Nanobody mutations and predicted binding to ribosome-binding factor A

The target is ribosome-binding factor A from Bacteroidota.

Target sequence: MTTTRQHKVSRLLQKELGDYFQRQGSALTGGKMITVTVVRISPDLGVAKVYLSVFPGENAKEAVQAISDKAGLVRSELGNKLRNQLRHIPEFAFFLDDSLDYIDRIEDLLKDE

Starting nanobody, numbered sequentially along its chain: QVQLVESGGGVVQPGRSLRLSCAASGFTSGIIGMGWYRQAPGKQRELVASINVGTGYTNYADSVKGRFTISRDNSKNTMYLQMNSLKPEDTAVYYCATQARRRGGGGAAGHWGQGTQVTVSS

Computed backbone of the complex, before any changes:
Amino acid sequence: MTTTRQHKVSRLLQKELGDYFQRQGSALTGGKMITVTVVRISPDLGVAKVYLSVFPGENAKEAVQAISDKAGLVRSELGNKLRNQLRHIPEFAFFLDDSLDYIDRIEDLLKDE
Amino acid sequence: QVQLVESGGGVVQPGRSLRLSCAASGFTSGIIGMGWYRQAPGKQRELVASINVGTGYTNYADSVKGRFTISRDNSKNTMYLQMNSLKPEDTAVYYCATQARRRGGGGAAGHWGQGTQVTVSS
């Protein structure tokens, strides 16, 4: 069962990571447009799965890896910005949107109540 | 059918201005990002400017900051690139690009226009 708090945190992170990657995505990936398509947060709020659309699509997996290599920096910067809104910033796990379909289907089925 | 149609390219002298337009049509899902890329002969396509549709934030390549301005008109689903103080190194084919959400929430798809030539010659 997904709580109201999980939904609010997911929406906040989707907005804030979207803003972050608009400003930093090109520099982190050598000129790609990076967009956050969905954020799924664990029930304990410890991990956020962040799904990214990468354009142009050439070497998109390498672009996501470059972002993943900086996940600690991204978390630190988001934590500084959001310290008054969240008691704890989750760890971020970044995924290329292409790998989303199977995992989303399973997660959607598990969220039924 | 998704279409991106660029216009406004041409041949101009250095120091002049051009305004590129990109009209987007045929999208059944929401556009989430738009941008301009360019490709000069013998070079890789590079991002020139982008705009996040939801936040309005823009980003520019260092080589065009202060000279180029990206904007869009939500009511017309049209994006613009105002190019001032043009230089010979700005000569390239300019491509409109979008990212749109896929139906059903399974990610996003990227789309290219066919390109418009900009030539800055002295």
């Amino acid at each position: 069962m997904t709580t109201t708090r999980q939904h609010k945190v997911s929406r906040l992170l989707q907005k804030e990571l979207g803003d972050y990657f608009q400003r930093q995505g090109s520099a982190l990936t050598g000129g790609k447009m990076i967009t956050v398509t969905v954020v799924r947060i664990s029930p304990d709020l410890g991990v956020a799965k962040v799904y990214l659309s990468v354009f142009p699509g050439e070497n998109a997996k390498e672009a996501v890896q470059a972002i993943s290599d900086k996940a600690g920096l991204v978390r630190s910067e988001l934590g500084n910005k959001l310290r008054n809104q969240l008691r704890h910033i989750p760890e971020f796990a970044f995924f290329l949107d292409d790998s989303l379909d199977y995992i989303d289907r399973i997660e959607d089925l598990l969220k039924d109540e | 059918q998704v279409q991106l149609v660029e216009s406004g390219g041409g041949v101009v002298q250095p120091g002049r201005s051009l305004r590129l337009s990109c009209a987007a049509s045929g999208f059944t899902s929401g556009i989430i990002g738009m941008g301009w890329y360019r490709q000069a002969p013998g070079k890789q396509r590079e991002l020139v400017a982008s705009i996040n549709v939801g936040t309005g934030y823009t980003n520019y390549a260092d080589s065009v900051k202060g000279r180029f301005t990206i904007s869009r008109d939500n009511s017309k689903n049209t994006m613009y690139l105002q190019m001032n103080s043009l230089k010979p190194e700005d000569t390239a084919v300019y491509y409109c690009a979008t990212q749109a959400r896929r139906r059903g929430g399974g990610g996003a798809a990227g789309h290219w226009g066919q390109g418009t030539q900009v030539t800055v010659s002295s």

Nothing here has been measured; all structures and effects on binding are computed predictions.

1. The first template, the starting nanobody, has no reliable pose and so no assignable contacts. Is Val53Ser + Gln99Glu + Gly106Tyr, in its CDR2 and CDR3 loops, predicted to be deleterious to binding? Result: No, it is about neutral. The pose remains uncertain, and the template stays.

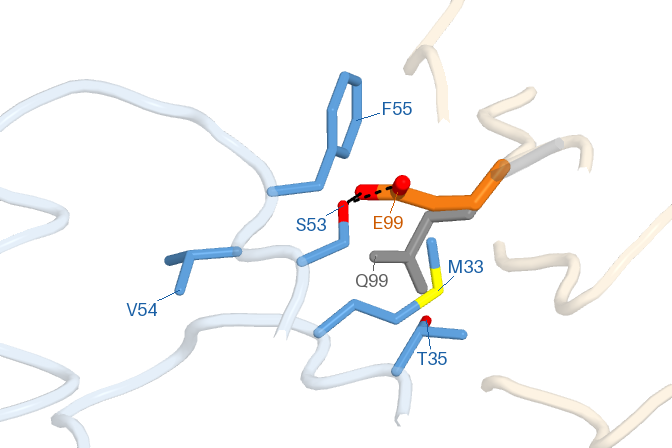
Gln99Glu in overlay near target Met33, Thr35, Ser53 and Phe55, with the old side chain gray, the new one orange and target residues blue. Only one of the repeated predictions is pictured each time, with dashes for its possible hydrogen bonds; only those that persist from model to model count as bonds in the text.

2. Ile32Leu + Tyr57Ile + Gly106Trp changes one residue in each CDR of that template. Would it be expected to raise or lower binding? Result: Raise it, most likely; this becomes the template. A pose emerges with Leu32 against target Thr35 and Trp106 grazing target Asp97 and Ile106. Ile57 lies on target helix residues Asp19, Gln22 and Arg23, its backbone hydrogen-bonding to that glutamine. Its branched side chain may suit their hydrocarbon stems, though no mutation can be credited alone.

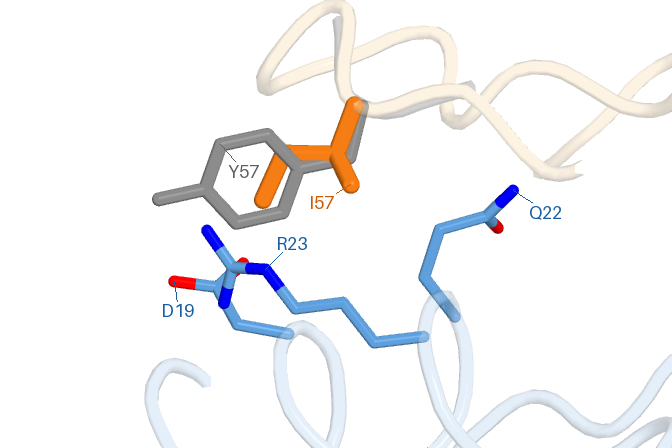
Tyr57Ile beside target Asp19, Gln22 and Arg23.

3. In CDR3, Gln99 rests on target Met33 and Phe55 and hydrogen-bonds to target Ser53, while binder Arg102, Trp106 and Gly107 make only glancing contacts. Does Gln99Arg + Arg102Gly + Trp106Gly + Gly107Ser reduce predicted affinity? Result: Yes, it does, and the template stays. The pose becomes uncertain, perhaps because arginine fits poorly in glutamine's place or because the tryptophan is missed.

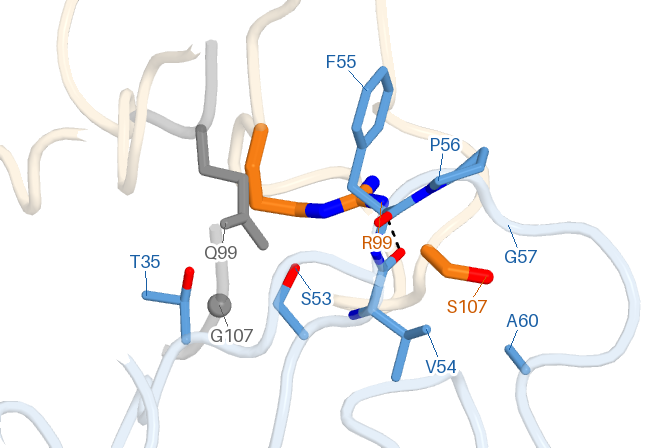
Gln99Arg + Gly107Ser near target Thr35, Ser53 and Phe55.

4. In CDR2, Asn52 leans on target Gln22, and Gly54 has no lasting partner. In which direction does Asn52Ser + Gly54Arg push modelled binding? Result: Upward, giving a new template. Ser52 keeps the contact, while Arg54 lies along target Lys15 and forms a salt bridge with target Asp19. That charge pairing plausibly outweighs the loss of Leu32's packing and Gln99's bond to the target Ser53 backbone.

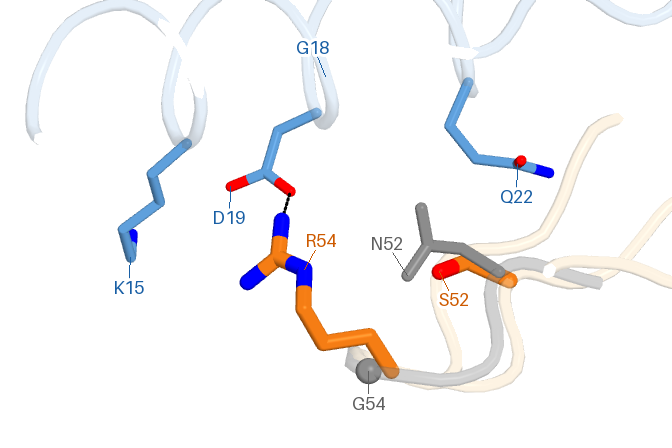
Asn52Ser + Gly54Arg beside target Lys15, Asp19 and Gln22.

5. Gly35 in CDR1 brushes target Met33, and Ser50 in CDR2 hydrogen-bonds to target Gln22. Is the Gly35Trp + Ser50His candidate expected to keep, gain or lose binding? Result: Likely to lose a great deal, so the template stays. No dependable pose remains, suggesting too little room for one or both rings.

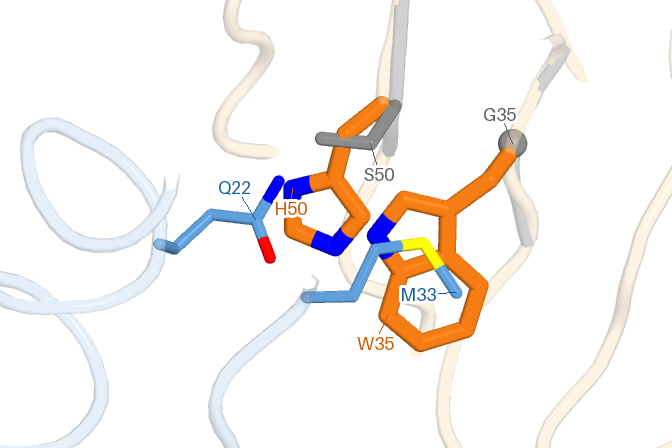
Gly35Trp + Ser50His in overlay near target Gln22 and Met33.

6. Binder Arg54 and Ile57 hold the target helix, Trp106 now meets target Ile103, and Gly110 skims target Phe55. Is Arg54Lys + Ile57Leu + Trp106Asn + Gly110Leu predicted to be deleterious? Result: Yes, severely, and it is dropped. The nanobody cannot be placed reliably. Even the conservative swaps change side-chain shape, but the blame cannot be apportioned.

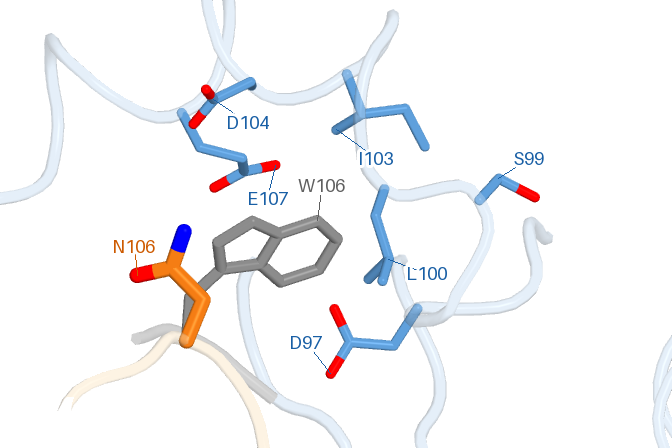
Trp106Asn in overlay near target Asp97, Ser99, Leu100 and Ile103.

7. Binder Arg54 and Ile57 both contact target Asp19. Relative to the template, would Arg54Gln + Ile57Asp be expected to raise or lower binding? Result: Lower it sharply, most likely; the template stays. No clear pose survives, probably because the salt bridge is removed and a negative charge arrives beside the target's aspartate.

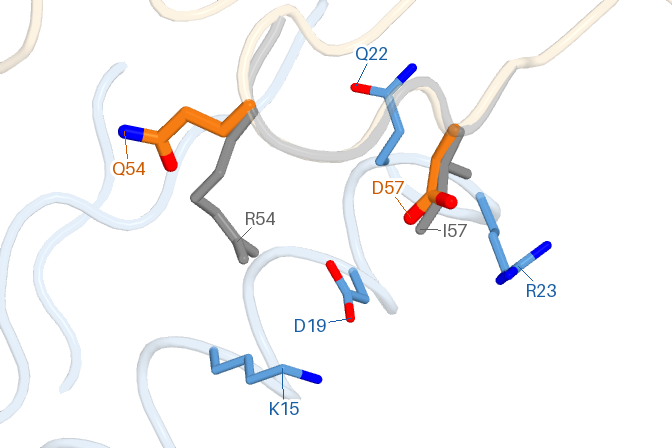
Arg54Gln + Ile57Asp in overlay near target Lys15, Asp19, Gln22 and Arg23.

8. Thr55 in CDR2 only grazes target Asp19. Does Thr55Ser reduce computed affinity? Result: No, it raises it greatly and is carried forward. Ser55 touches just as lightly, but Leu32 regains target Thr35, and binder Asn59 hydrogen-bonds to the backbone of target Arg23. Shedding a methyl group may let the loop settle better.

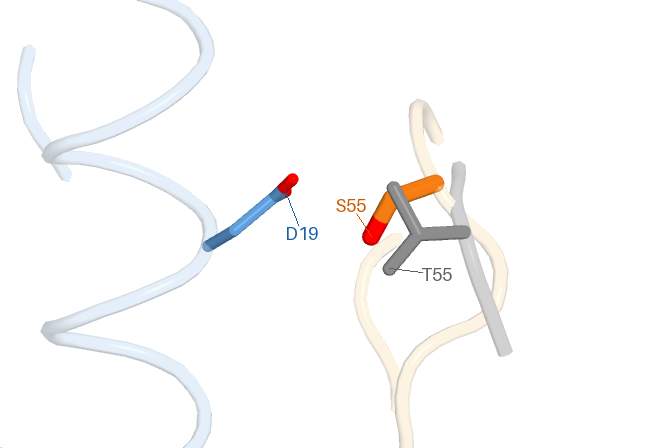
Thr55Ser beside target Asp19.

9. Binder Ile51 brushes target Gln22, Ile57 spans the target helix, and Ala109 has no stable contact. In which direction does Ile51Phe + Ile57Leu + Ala109Leu push predicted binding? Result: Steeply downward; the template stays. Leu57 keeps the backbone bond but packs only against target Asp19, and the other new residues add nothing. Binder Arg54's packing and Asn59's bond also go, suggesting that CDR2 sits less snugly.

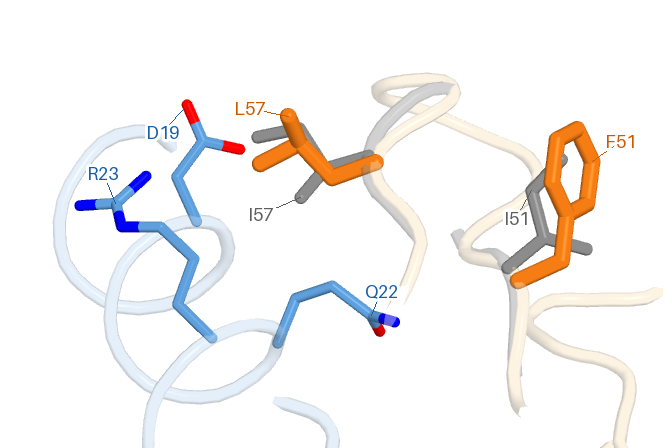
Ile51Phe + Ile57Leu near target Asp19, Gln22 and Arg23.

10. Arg101 in CDR3 just reaches Thr37 on a target strand. Is the Arg101Tyr candidate expected to keep, gain or lose binding? Result: Likely to keep it, and the template is unchanged. Tyr101 packs against that threonine, but binder Gln99 loses its hydrogen bond to target Thr35, possibly an even trade.

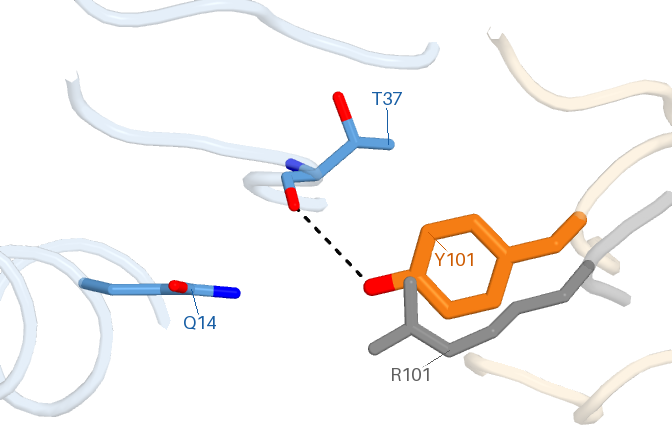
Arg101Tyr beside target Gln14 and Thr37.

11. Binder Ser52 and Ile57 lie on the target helix, Trp106 rests on target Ser99 and Ile103, and binder Ala109 is unengaged. Is Ser52Asn + Ile57Tyr + Trp106Gly + Ala109Val deleterious to modelled binding? Result: Yes, strongly, and it is set aside. Tyr57 retains only target Arg23, Gly106 makes faint contacts, and binder Leu32, Tyr37 and Leu47 lose packing on target Thr35 or Met33. Restoring three starting residues seems to loosen the wider interface.

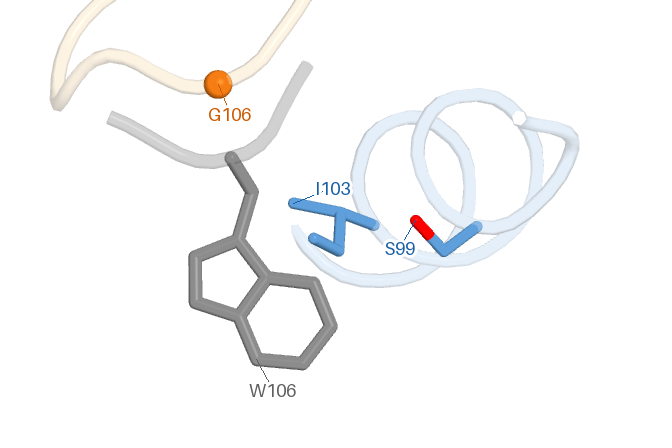
Trp106Gly near target Ser99 and Ile103.

12. Binder Gln99 packs against target Met33 and Phe55 and hydrogen-bonds to target Thr35 and Ser53; binder Ile57 holds the helix, and Ala109 remains free. Would Ile57Leu + Gln99Lys + Ala109Tyr be expected to raise or lower binding? Result: Lower it greatly, most likely; the template stays. The pose is unresolved. Lysine's side chain cannot accept hydrogen bonds as glutamine's does, which may contribute.

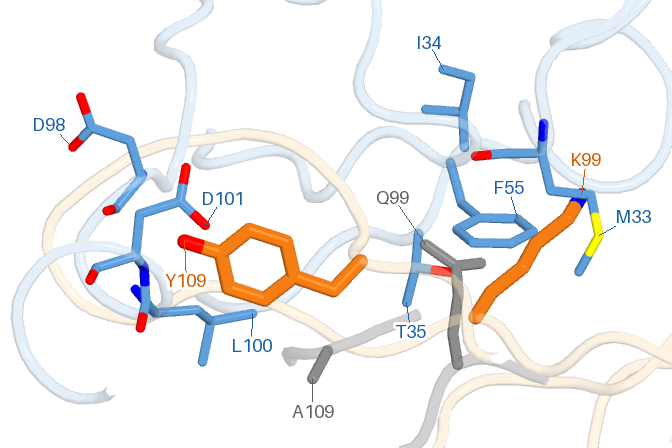
Gln99Lys + Ala109Tyr in overlay near target Met33, Thr35, Phe55 and Leu100.

13. Asn59 in CDR2 hydrogen-bonds to the backbone of target Arg23. Does Asn59Asp reduce predicted affinity? Result: No, it leaves it about as is, and the template stays. Asp59 merely brushes target Gln22, Arg23 and Ser26, so the bond appears dispensable.

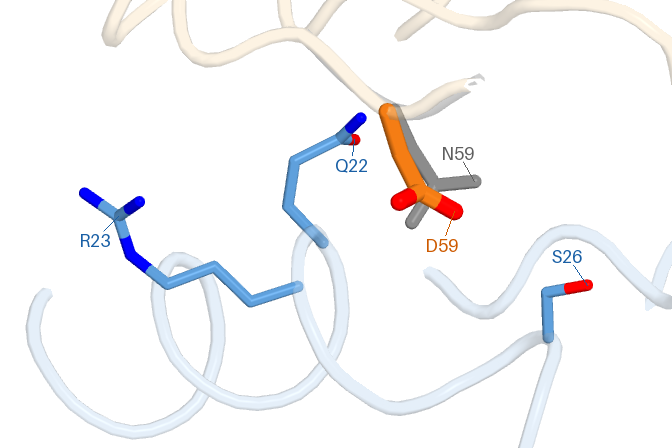
Asn59Asp beside target Gln22, Arg23 and Ser26.

14. In CDR3, Arg101 skims target Thr37, while binder Arg103, Gly104 and Ala109 lack lasting partners. In which direction does Arg101Tyr + Arg103Glu + Gly104Ser + Ala109Pro push computed binding? Result: Upward, and all four enter the template. Tyr101 rests on target Thr37 and hydrogen-bonds to its backbone and to target Gln14. Binder Gln99 shifts a bond from target Thr35 to the target Met33 backbone, and the binder Ala108 backbone bonds to target Ser53. Since Arg101Tyr alone is neutral, the other mutations, still without steady contacts, may help by shaping the loop.

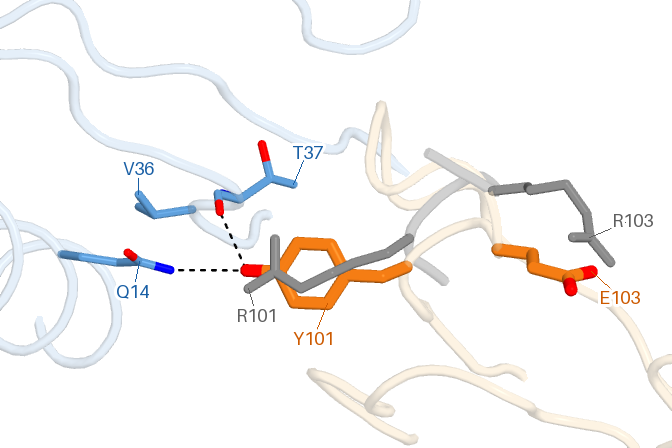
Arg101Tyr + Arg103Glu with target Gln14, Val36 and Thr37.

15. Binder Ser52 sits against target Gln22, and Ser55 now hydrogen-bonds to target Asp19. Is the Ser52Asp + Ser55Glu candidate expected to keep, gain or lose binding? Result: Likely to lose heavily; the template stays. No trustworthy pose is found, plausibly because the larger, acidic side chains crowd the helix and repel its aspartate.

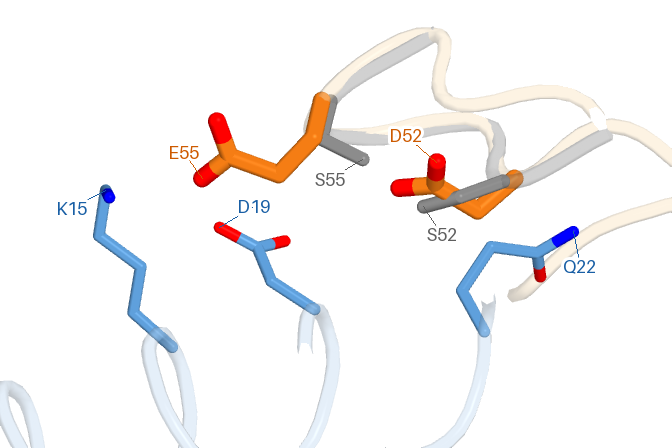
Ser52Asp + Ser55Glu in overlay near target Lys15, Asp19 and Gln22.

16. Trp106 in CDR3 leans on target Ile103. Is Trp106Gly predicted to be deleterious? Result: Yes, so tryptophan stays. Gly106 finds no stable partner, and binder Tyr37, Ser50 and Ser55 lose contacts with target Met33, Gln22 and Asp19, respectively. The large ring may steady the whole pose.

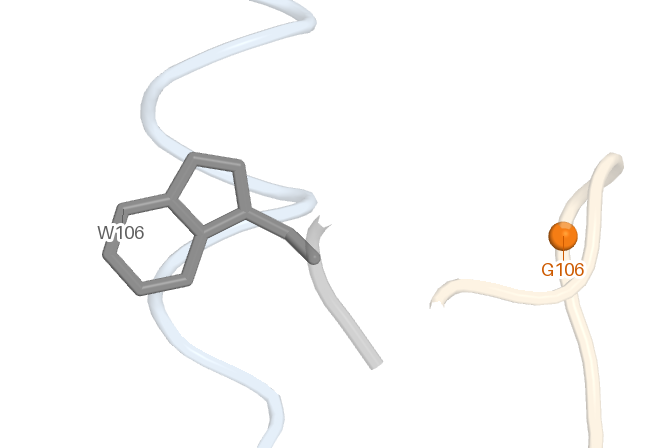
Trp106Gly in overlay, with no target residue near enough to draw.

17. Binder Ile51 lightly touches target Gln22, and Ser55 bonds to target Asp19. Would Ile51Val + Ser55Thr be expected to raise or lower binding? Result: Lower it markedly, most likely; the template stays. Val51 keeps the light contact, but Thr55 loses the hydrogen bond. Together with candidate 8, this points to threonine's methyl group, although valine may contribute.

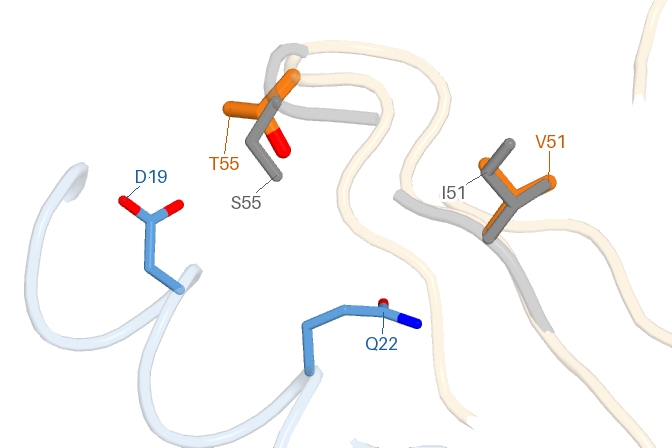
Ile51Val + Ser55Thr near target Asp19 and Gln22.

18. Gly33 in CDR1 grazes target Met33. Does Gly33Ala reduce modelled affinity? Result: No, it raises it and is adopted. Ala33 lightly touches target Gln22, Met33 and Thr35, so its methyl group may fill a small gap between helix and strand, or stiffen the loop.

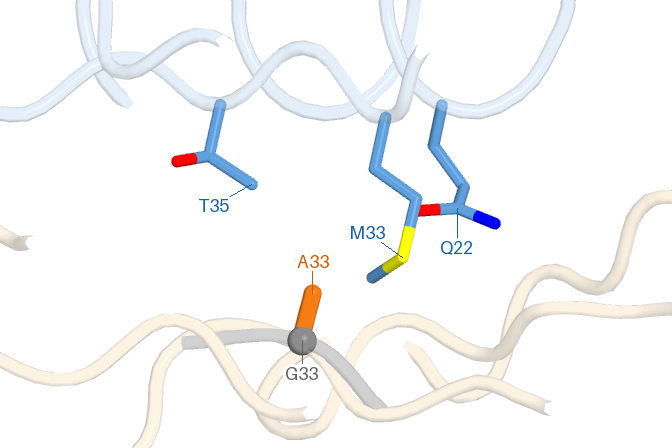
Gly33Ala beside target Gln22, Met33 and Thr35.

Candidate 18 is the best overall, with a confidently modelled interface and far better predicted binding than the start. It carries Ile32Leu + Gly33Ala + Asn52Ser + Gly54Arg + Thr55Ser + Tyr57Ile + Arg101Tyr + Arg103Glu + Gly104Ser + Gly106Trp + Ala109Pro.

Final sequence: QVQLVESGGGVVQPGRSLRLSCAASGFTSGILAMGWYRQAPGKQRELVASISVRSGITNYADSVKGRFTISRDNSKNTMYLQMNSLKPEDTAVYYCATQAYRESGWGAPGHWGQGTQVTVSS

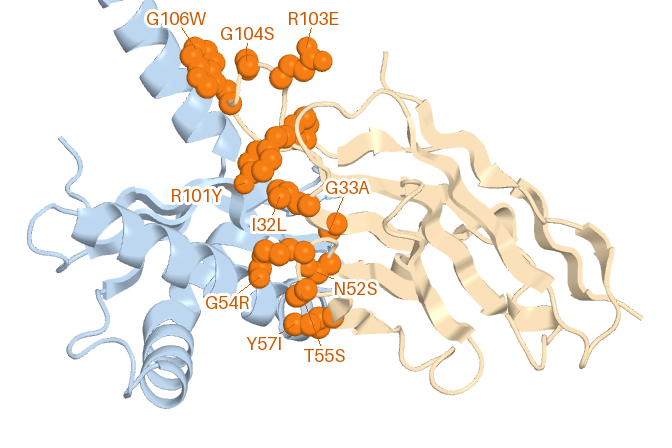
The final complex, with the target pale blue, the binder pale orange and side chains that differ from the start as orange spheres.

Against the target helix bearing Lys15, Asp19, Gln22 and Arg23, the predictions favor a closely fitting CDR2: arginine at 54 for the salt bridge, isoleucine at 57 for packing, and small polar serines at 50, 52 and 55.

On the target strands, they favor hydrophobic cover for Met33, Thr35 and Phe55, supplied by binder Leu32 and Ala97 and framework Tyr37, Leu47 and Trp112, with a small alanine at 33. In CDR3 they favor hydrogen bonds from Gln99, Tyr101 and the Ala108 backbone, with the tyrosine helping only alongside its accompanying loop mutations. Bulky Trp106 is also preferred, although its partners shift, ending at target Arg105 and Asp108.

The predictions argue most directly against threonine at binder position 55 and glycine at 106. On the evidence of combined mutations only, they also discourage acidic residues facing target Asp19, large rings at binder positions 35 and 50, positive charge at 99, and replacing either Ile51 or Ile57.